# Nanobody variants against a MoaD/ThiS family protein

Target, a MoaD/ThiS family protein from Pseudomonadota: MVEVTLWGSLAAAAEGNSKVEIEAKNIRELFARLSERFPRLEPLMARGIAVAIDGTIYRDTWSKELPTGAEIYLLPRLAGG

Starting nanobody: QVQLQESGGGLVQPGGSLRLSCAASGFTFSFLYMVWVRQAPEKGLEWVSTIDPDDGSTYYKDSVKGRFTVSRDNAKNTLYLQMNSLKPEDAAQYYCAAMLEYRGRLLDYRGQGTQVTVSS

The two are predicted to dock like this:
């Protein structure tokens, strides 16, 4: 189980829940499980979303493992420097 | 330093209206993904509304749809929340918050908040 914070429009697609608990070992499983529970997330994930794990942003690293107790955010597109 | 400053809160009667503002400085506003959140006493932080900076799409918590309107003015670097038909359940400290990426790291910011009180 990991706790995931859904930022912005992602919370709307998750029935207004900004924090959810999901059983997932890596980012690929996280996306699959979230799409199963909240189908409205799937179009947003298709547009591209980022995952922050303990403050580090991952965009295309689907095999990245989710450490136990990690602070995990799902983020829509972010401005970056 | 990125700074967010909310204003426009106050005391209103049920059915009243308030317009909240969030002035942003220290980064390029037009790229910023911002949200309105709120916190009532002894409750967790609750997401309220978002406007997508890319296409202007707006999103709302179900309980405020049709009553609240989020907007942004890029020339003034300001995010707005128009709150109409206010109910006692809307009373809370309202915050604007933003997230951005810098060198692969998530940076998050939140203002000091502005209090909205709904009572007769």

The site on the target included a loop and helix spanning W7 to A12, a strand carrying Y73 and L75, the stretch from G55 to R59, and the C-terminal tail, P76 to G81. Residues are numbered sequentially along each chain, without an antibody scheme.

All structures here were predicted, and every shift in binding was computed from them rather than measured. Each design made changes to the nanobody template, meaning the best sequence so far. The starting nanobody could not be placed reliably on the target, so its contacts were unknown.

## CDR3 and its neighbours in CDR1

M99W put a bulky, rigid ring system in place of a flexible methionine in CDR3. Predicted binding was reduced. The complex remained uncertain, leaving no contacts to explain the result.

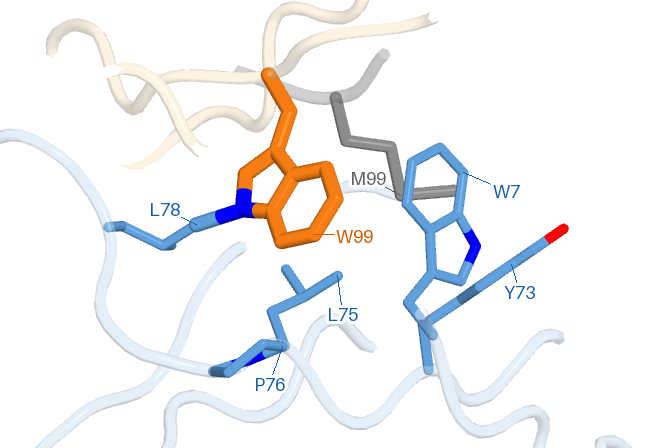
M99W near target W7, Y73 and L78, with the old side chain gray, the new one orange and target residues blue. Dashes in these pictures mark polar contacts in a single prediction; only those that persist from model to model count as bonds in the text.

Y33I+E101T exchanged a CDR1 aromatic and a CDR3 acid for smaller, branched residues. This design was expected to be a weaker binder than the start. It too lacked a dependable placement, and the effects of the two changes could not be separated.

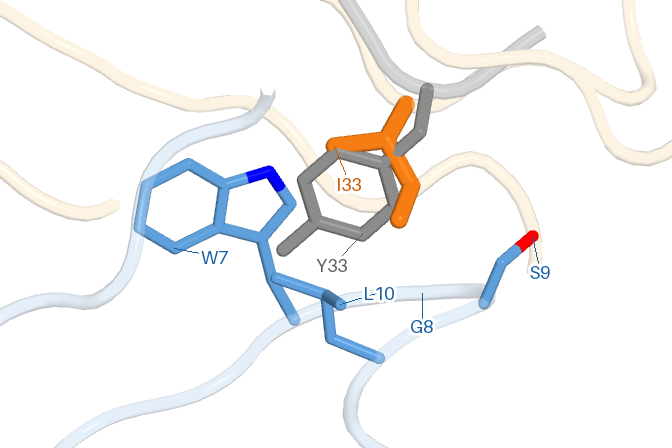
Y33I near target W7, G8 and S9, with the old binder laid onto the new pose.

V35Y+R105G added bulk in CDR1 and removed a long, positive side chain from CDR3. The pair reduced predicted binding, and the structure was again too doubtful to suggest why.

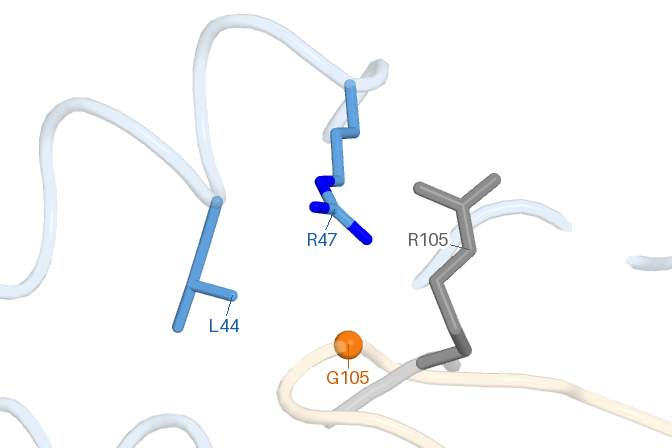
R105G near target L44 and R47, with the old binder laid onto the new pose.

L100M+G104I swapped one hydrophobic CDR3 residue for another and gave a glycine a branched side chain. A weaker binder was predicted, so the start remained the template. Replacing glycine restricts the shapes a loop can take, but with no trustworthy complex that explanation was only a guess.

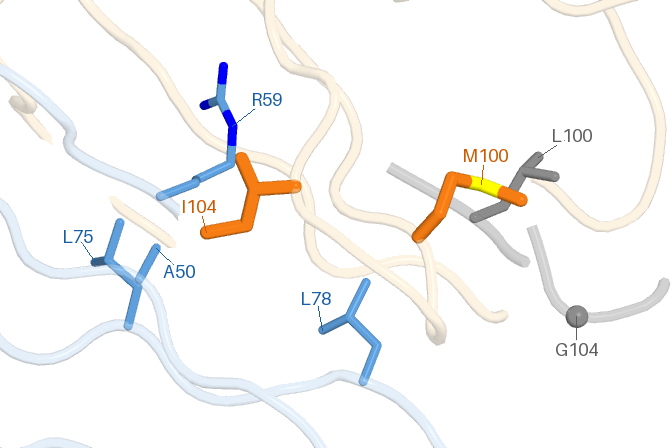
L100M+G104I near target A50, R59, L75 and L78, with the old binder laid onto the new pose.

D108Q replaced an aspartate late in CDR3 with a longer, neutral amide. Predicted binding improved, and this design became the template. The nanobody now took up a defined position, with Q108 lying against target Y73 and hydrogen bonding to it. The extra reach probably helped, as might the removal of a negative charge near target E71.

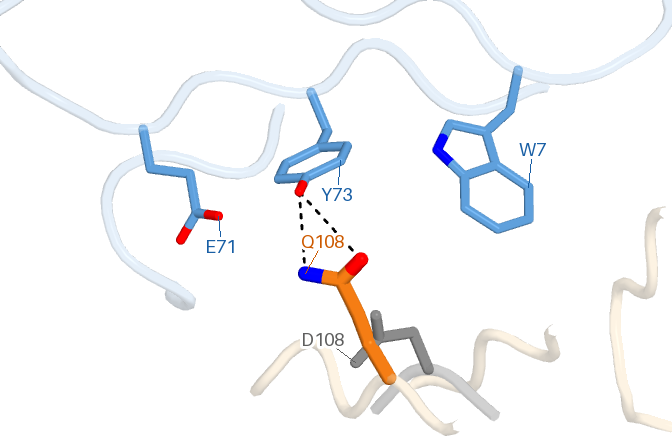
D108Q near target W7, E71 and Y73.

## The target's W7 loop and tail

Y33S+Y59Q replaced two tyrosines. In the template, Y33 of CDR1 touched target W7, G8, P76 and L78 and hydrogen bonded to the backbone of S9, while Y59 of CDR2 rested on target S9. The design was expected to be a weaker binder. Q59 still reached target S9, but S33 made no lasting contact. Serine was probably too small to bridge the target's loop and tail, although the change at 59 may also have contributed.

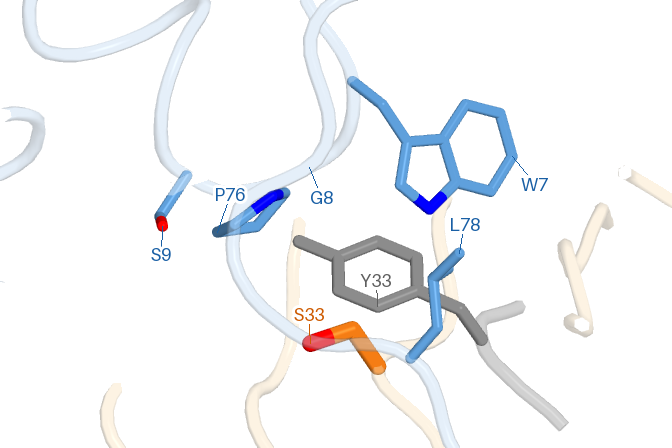
Y33S near target W7, G8, S9, P76 and L78.

F27Y+F31K altered two CDR1 phenylalanines: F27 had no consistent partner, and F31 lay against target G80. Predicted binding was greatly improved, and both changes joined D108Q in the template. Y27 met target A79 and hydrogen bonded to the backbone of G80, whereas K31 only grazed target A79. Binder R103 also gained a backbone hydrogen bond with target G81. A glycine-rich tail offers mostly backbone, so tyrosine's hydroxyl plausibly suited it, but neither change was tested alone.

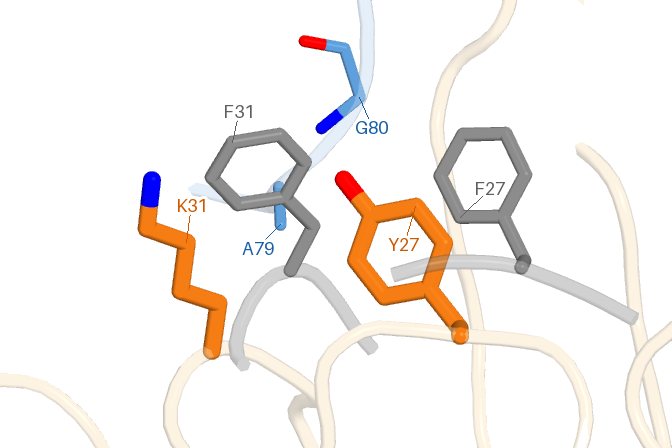
F27Y+F31K near target A79 and G80.

M99L introduced a branched side chain where methionine had nestled among target W7, Y73 and L78. This sharply reduced predicted binding. L99 kept target W7 and L78 but missed Y73. Binder Y33 lost its contacts with target W7 and G8 and its bond to the S9 backbone, although framework W47 picked up target G8. Methionine's length and flexibility seemed to matter here, beyond being hydrophobic.

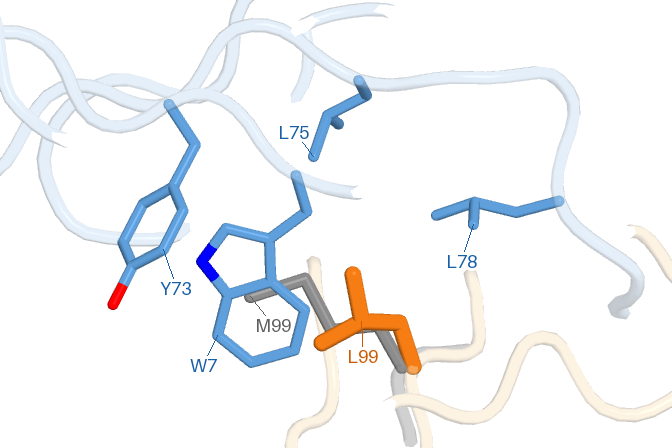
M99L near target W7, Y73, L75 and L78.

## The CDR3 and CDR2 sides of the interface

E101W+R105Q removed two charges from CDR3. E101 had touched target I57, formed a salt bridge with R59 and paired its backbone with A79 and G81. Binder R105 had lain on target G55 and hydrogen bonded to T56. The result was expected to be a much weaker binder, and it could no longer be positioned with confidence. Tryptophan cannot form the salt bridge, a likely cost, though shortening residue 105 could also have mattered.

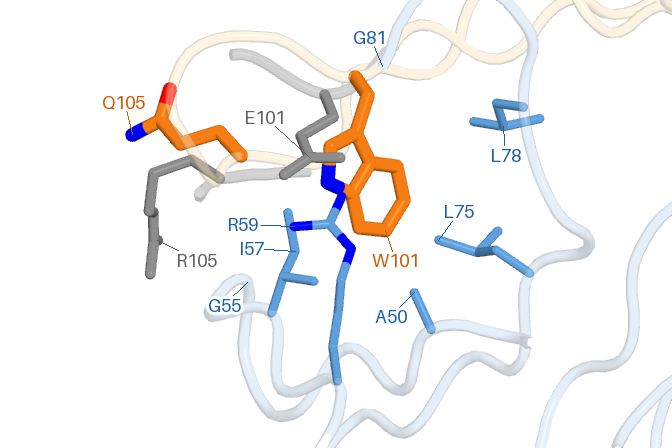
E101W+R105Q near target G55, I57, R59 and G81.

Y59R placed a flexible, positive side chain where the binder's tyrosine had covered target S9 and A12. Predicted binding fell steeply. The arginine retained only target S9. Binder M99 and Q108 gained contacts, but Y27 let go of the tail and Y33 lost target G8. A flat ring probably fitted these small helix residues better and helped seat the whole nanobody.

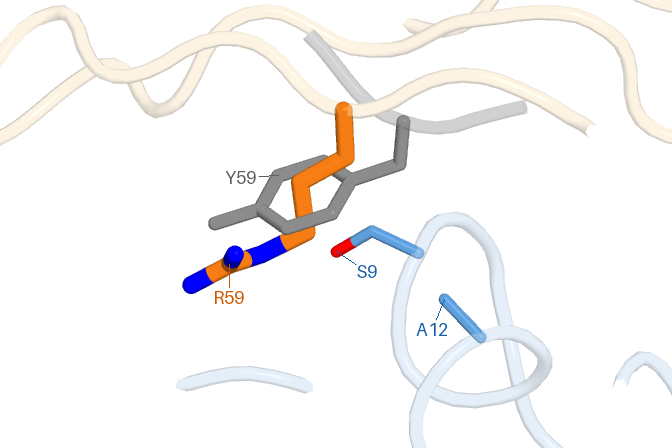
Y59R near target S9 and A12.

T50H+R105A enlarged a CDR2 threonine that touched target G8 and trimmed the arginine that met target G55 and T56. A far weaker binder was predicted, with no reliable arrangement of the complex. Histidine may have crowded the close approach to the target's glycine, and alanine could not supply a side-chain hydrogen bond. Either could have been responsible.

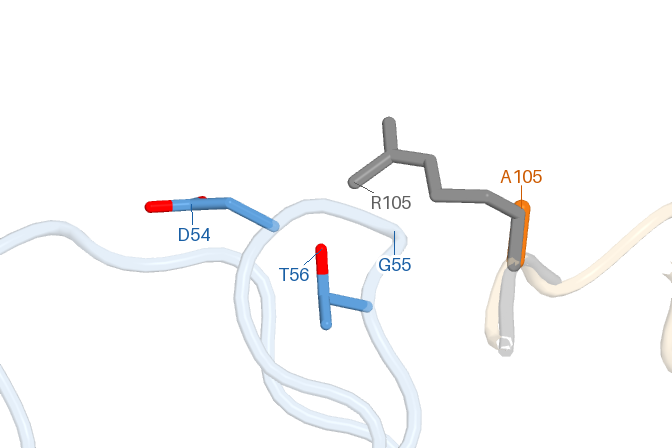
R105A near target D54, G55 and T56.

## Around target R77 and A79

D54W+R103S changed a CDR2 aspartate that only brushed target R77 and a CDR3 arginine whose backbone bonded to target G81. This design was expected to be a stronger binder, and both changes were carried into the template. W54 lay against target R77 and A79 and hydrogen bonded to the R77 backbone. S103 kept the bond to target G81, which needed no particular side chain. The contacts pointed to tryptophan's broad face and ring NH as the likely benefit, though the pairing left that unproven.

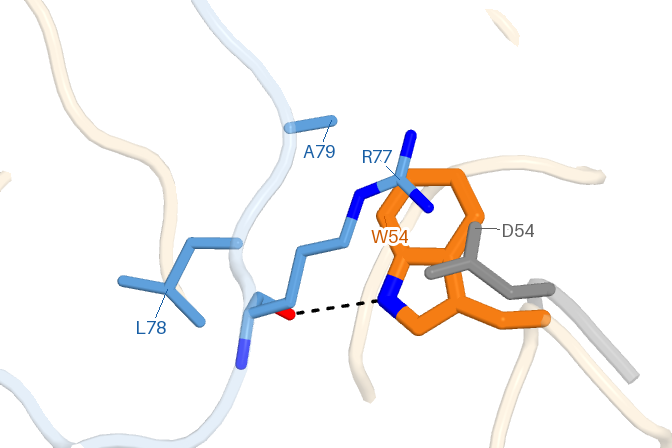
D54W near target R77, L78 and A79.

K31F+L100H restored phenylalanine where lysine skimmed target A79, and put histidine in place of a leucine that sat against the same alanine. Predicted binding was greatly reduced. F31 reached target A79, but H100 had no stable partner. Binder M99 added contacts, while Y27 left the tail and W54 lost its hydrogen bond. Phenylalanine may have competed with Y27 for the tail, or the more polar histidine may have withdrawn support from it.

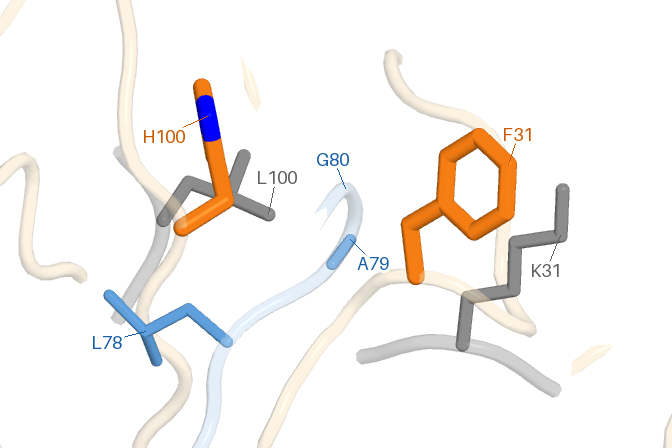
K31F+L100H near target L78, A79 and G80.

W54R+R105M replaced the tryptophan on target R77 and A79 and the arginine on target G55 and T56. The design was expected to be a much weaker binder than the template. R54 preserved the bond to the target R77 backbone without the ring's packing, while M105 preserved packing on target G55 without the bond to T56. Each substitute thus did only part of the old job, which may explain the drop. Binder Y27 also lost the tail, and M99 lost target L78.

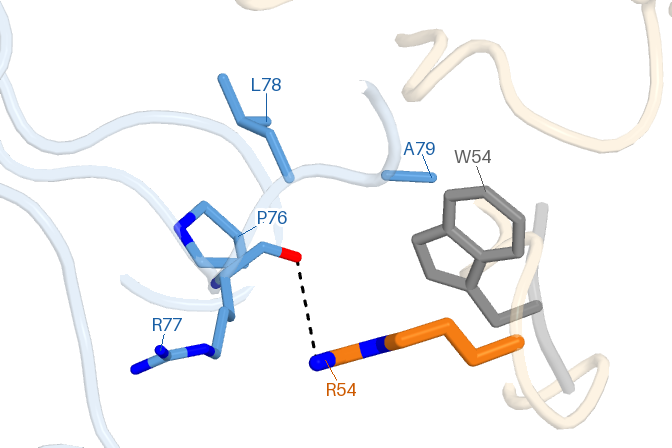
W54R near target P76, R77, L78 and A79.

W54Q+R105L tried an amide in place of the ring on target R77 and A79, and leucine in place of the arginine on target G55 and T56. The reduction in predicted binding was large. No credible placement emerged, so specific losses could not be traced, but glutamine lacks the ring's surface and leucine's side chain cannot hydrogen bond.

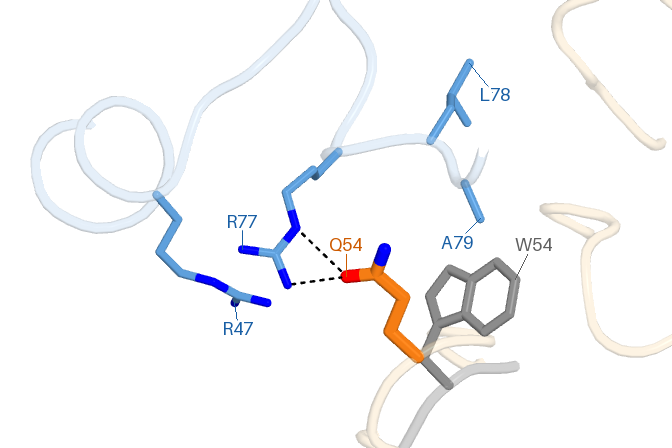
W54Q near target R47, R77, L78 and A79.

## CDR1 and its partners across the site

Y33F+R105L removed the hydroxyl from Y33, which touched target W7, G8, P76 and L78 and in this template bonded to both the backbone and side chain of S9. It also replaced the arginine at target G55 and T56. Predicted binding was strongly reduced. The nanobody shifted: F33 retained only target W7 and P76, L105 made just a glancing contact with target R77, and binder A97 lost target W7. The missing hydrogen bonds had probably helped to fix its orientation.

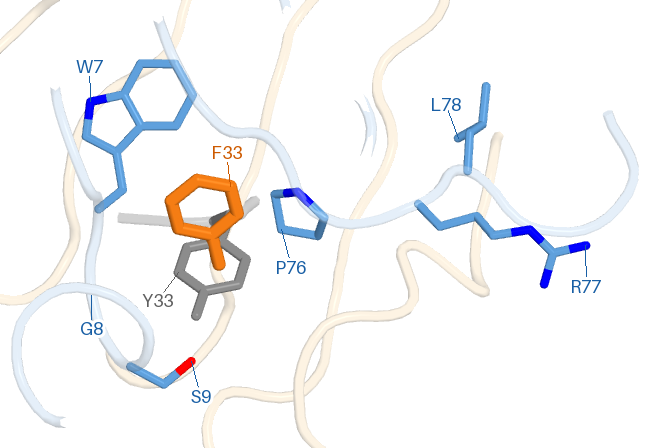
Y33F near target W7, G8, S9, P76 and L78.

Y27F+W54R changed two residues along the tail, Y27 at target A79 and G80 and W54 at target R77 and A79. A much weaker binder was expected. F27 had no persistent contact, as in the earlier template, which supported a role for the hydroxyl. R54 bonded to the target R77 backbone but sat near target R47, where like charges may have repelled. Binder M99, L100 and E101 each lost a tail interaction as well.

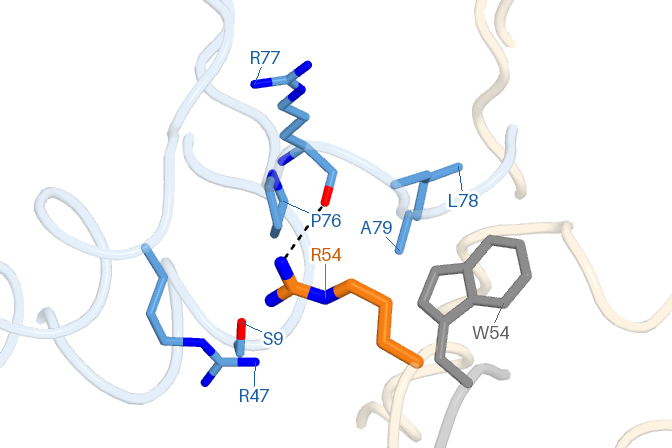
W54R near target R47, R77, L78 and A79.

Y33F+W54R took away the hydroxyl that bonded to target S9 and the ring that covered target R77 and A79. Together they greatly reduced predicted binding. F33 held on to target W7, P76 and L78 but lost G8 and S9, and R54 scarcely reached target R77. Binder Y27 released the tail, and M99 traded target Y73 for L75. The hold on both the loop and the tail appeared to have loosened.

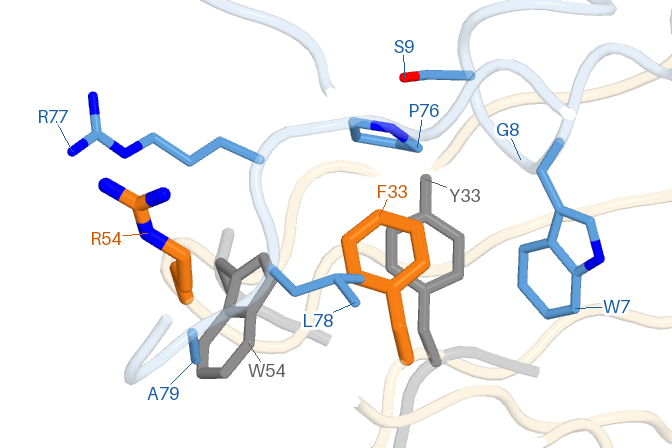
Y33F+W54R near target W7, G8, S9 and P76 to A79.

V35Y+W54G enlarged a valine that touched target W7 and deleted the side chain lying on target R77 and A79. This design was expected to be a far weaker binder. Y35 still met target W7, now joined by binder V37 and W47, but Y33 lost that contact. G54 found no lasting partner, and Y27 came off the tail. Extra packing around the target's tryptophan apparently did not offset these losses, and the larger residue at 35 may have displaced binder Y33.

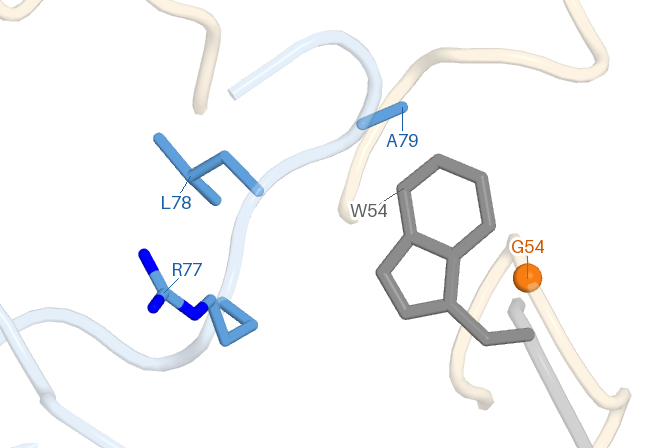
W54G near target R77, L78 and A79.

## The whole interface

The best design overall was F27Y+F31K+D54W+R103S+D108Q. It was expected to be a much stronger binder than the start, and its interface was predicted with confidence.

Its sequence: QVQLQESGGGLVQPGGSLRLSCAASGYTFSKLYMVWVRQAPEKGLEWVSTIDPWDGSTYYKDSVKGRFTVSRDNAKNTLYLQMNSLKPEDAAQYYCAAMLEYSGRLLQYRGQGTQVTVSS

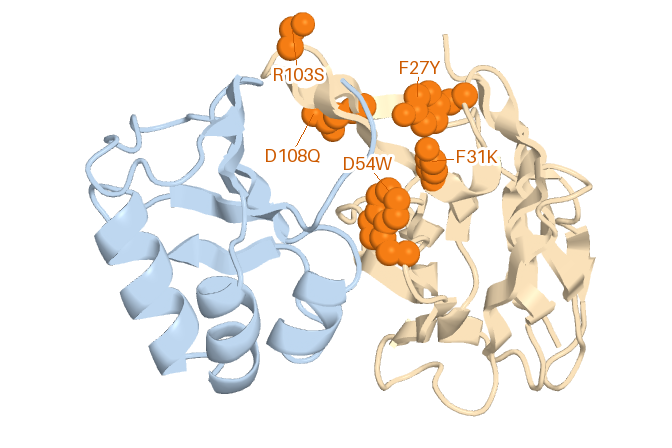
The whole final complex, with the target pale blue, the binder pale orange and side chains that differ from the start as orange spheres.

Around target W7 and Y73, the predictions favored a flexible methionine at binder position 99 over leucine or tryptophan, and a neutral glutamine at 108 over aspartate. Against the target helix they favored tyrosine at 59 over arginine. These preferences had the clearest support, because each came from a single change.

Paired changes suggested that the target's tail and W7 loop suited aromatic residues able to donate a hydrogen bond: binder Y27, Y33 and W54. In CDR3, the favored designs kept a hydrophobic L100 on target A79, an acidic E101 opposite target R59, and a long, hydrogen-bonding R105 at target T56. Binder G104 and L106 paired their backbones with target I57 and G55, respectively, and L106 also filled a largely hydrophobic patch, though it was never varied.

The predictions argued against stripping the hydroxyls from binder positions 27 and 33, giving up the ring at 54, shortening 105, or adding bulk at 35, 50 and 104, although each was tested only alongside another change. Above all, they favored holding the target's loop, strands and tail at once, since new contacts elsewhere did not make up for losing the tail.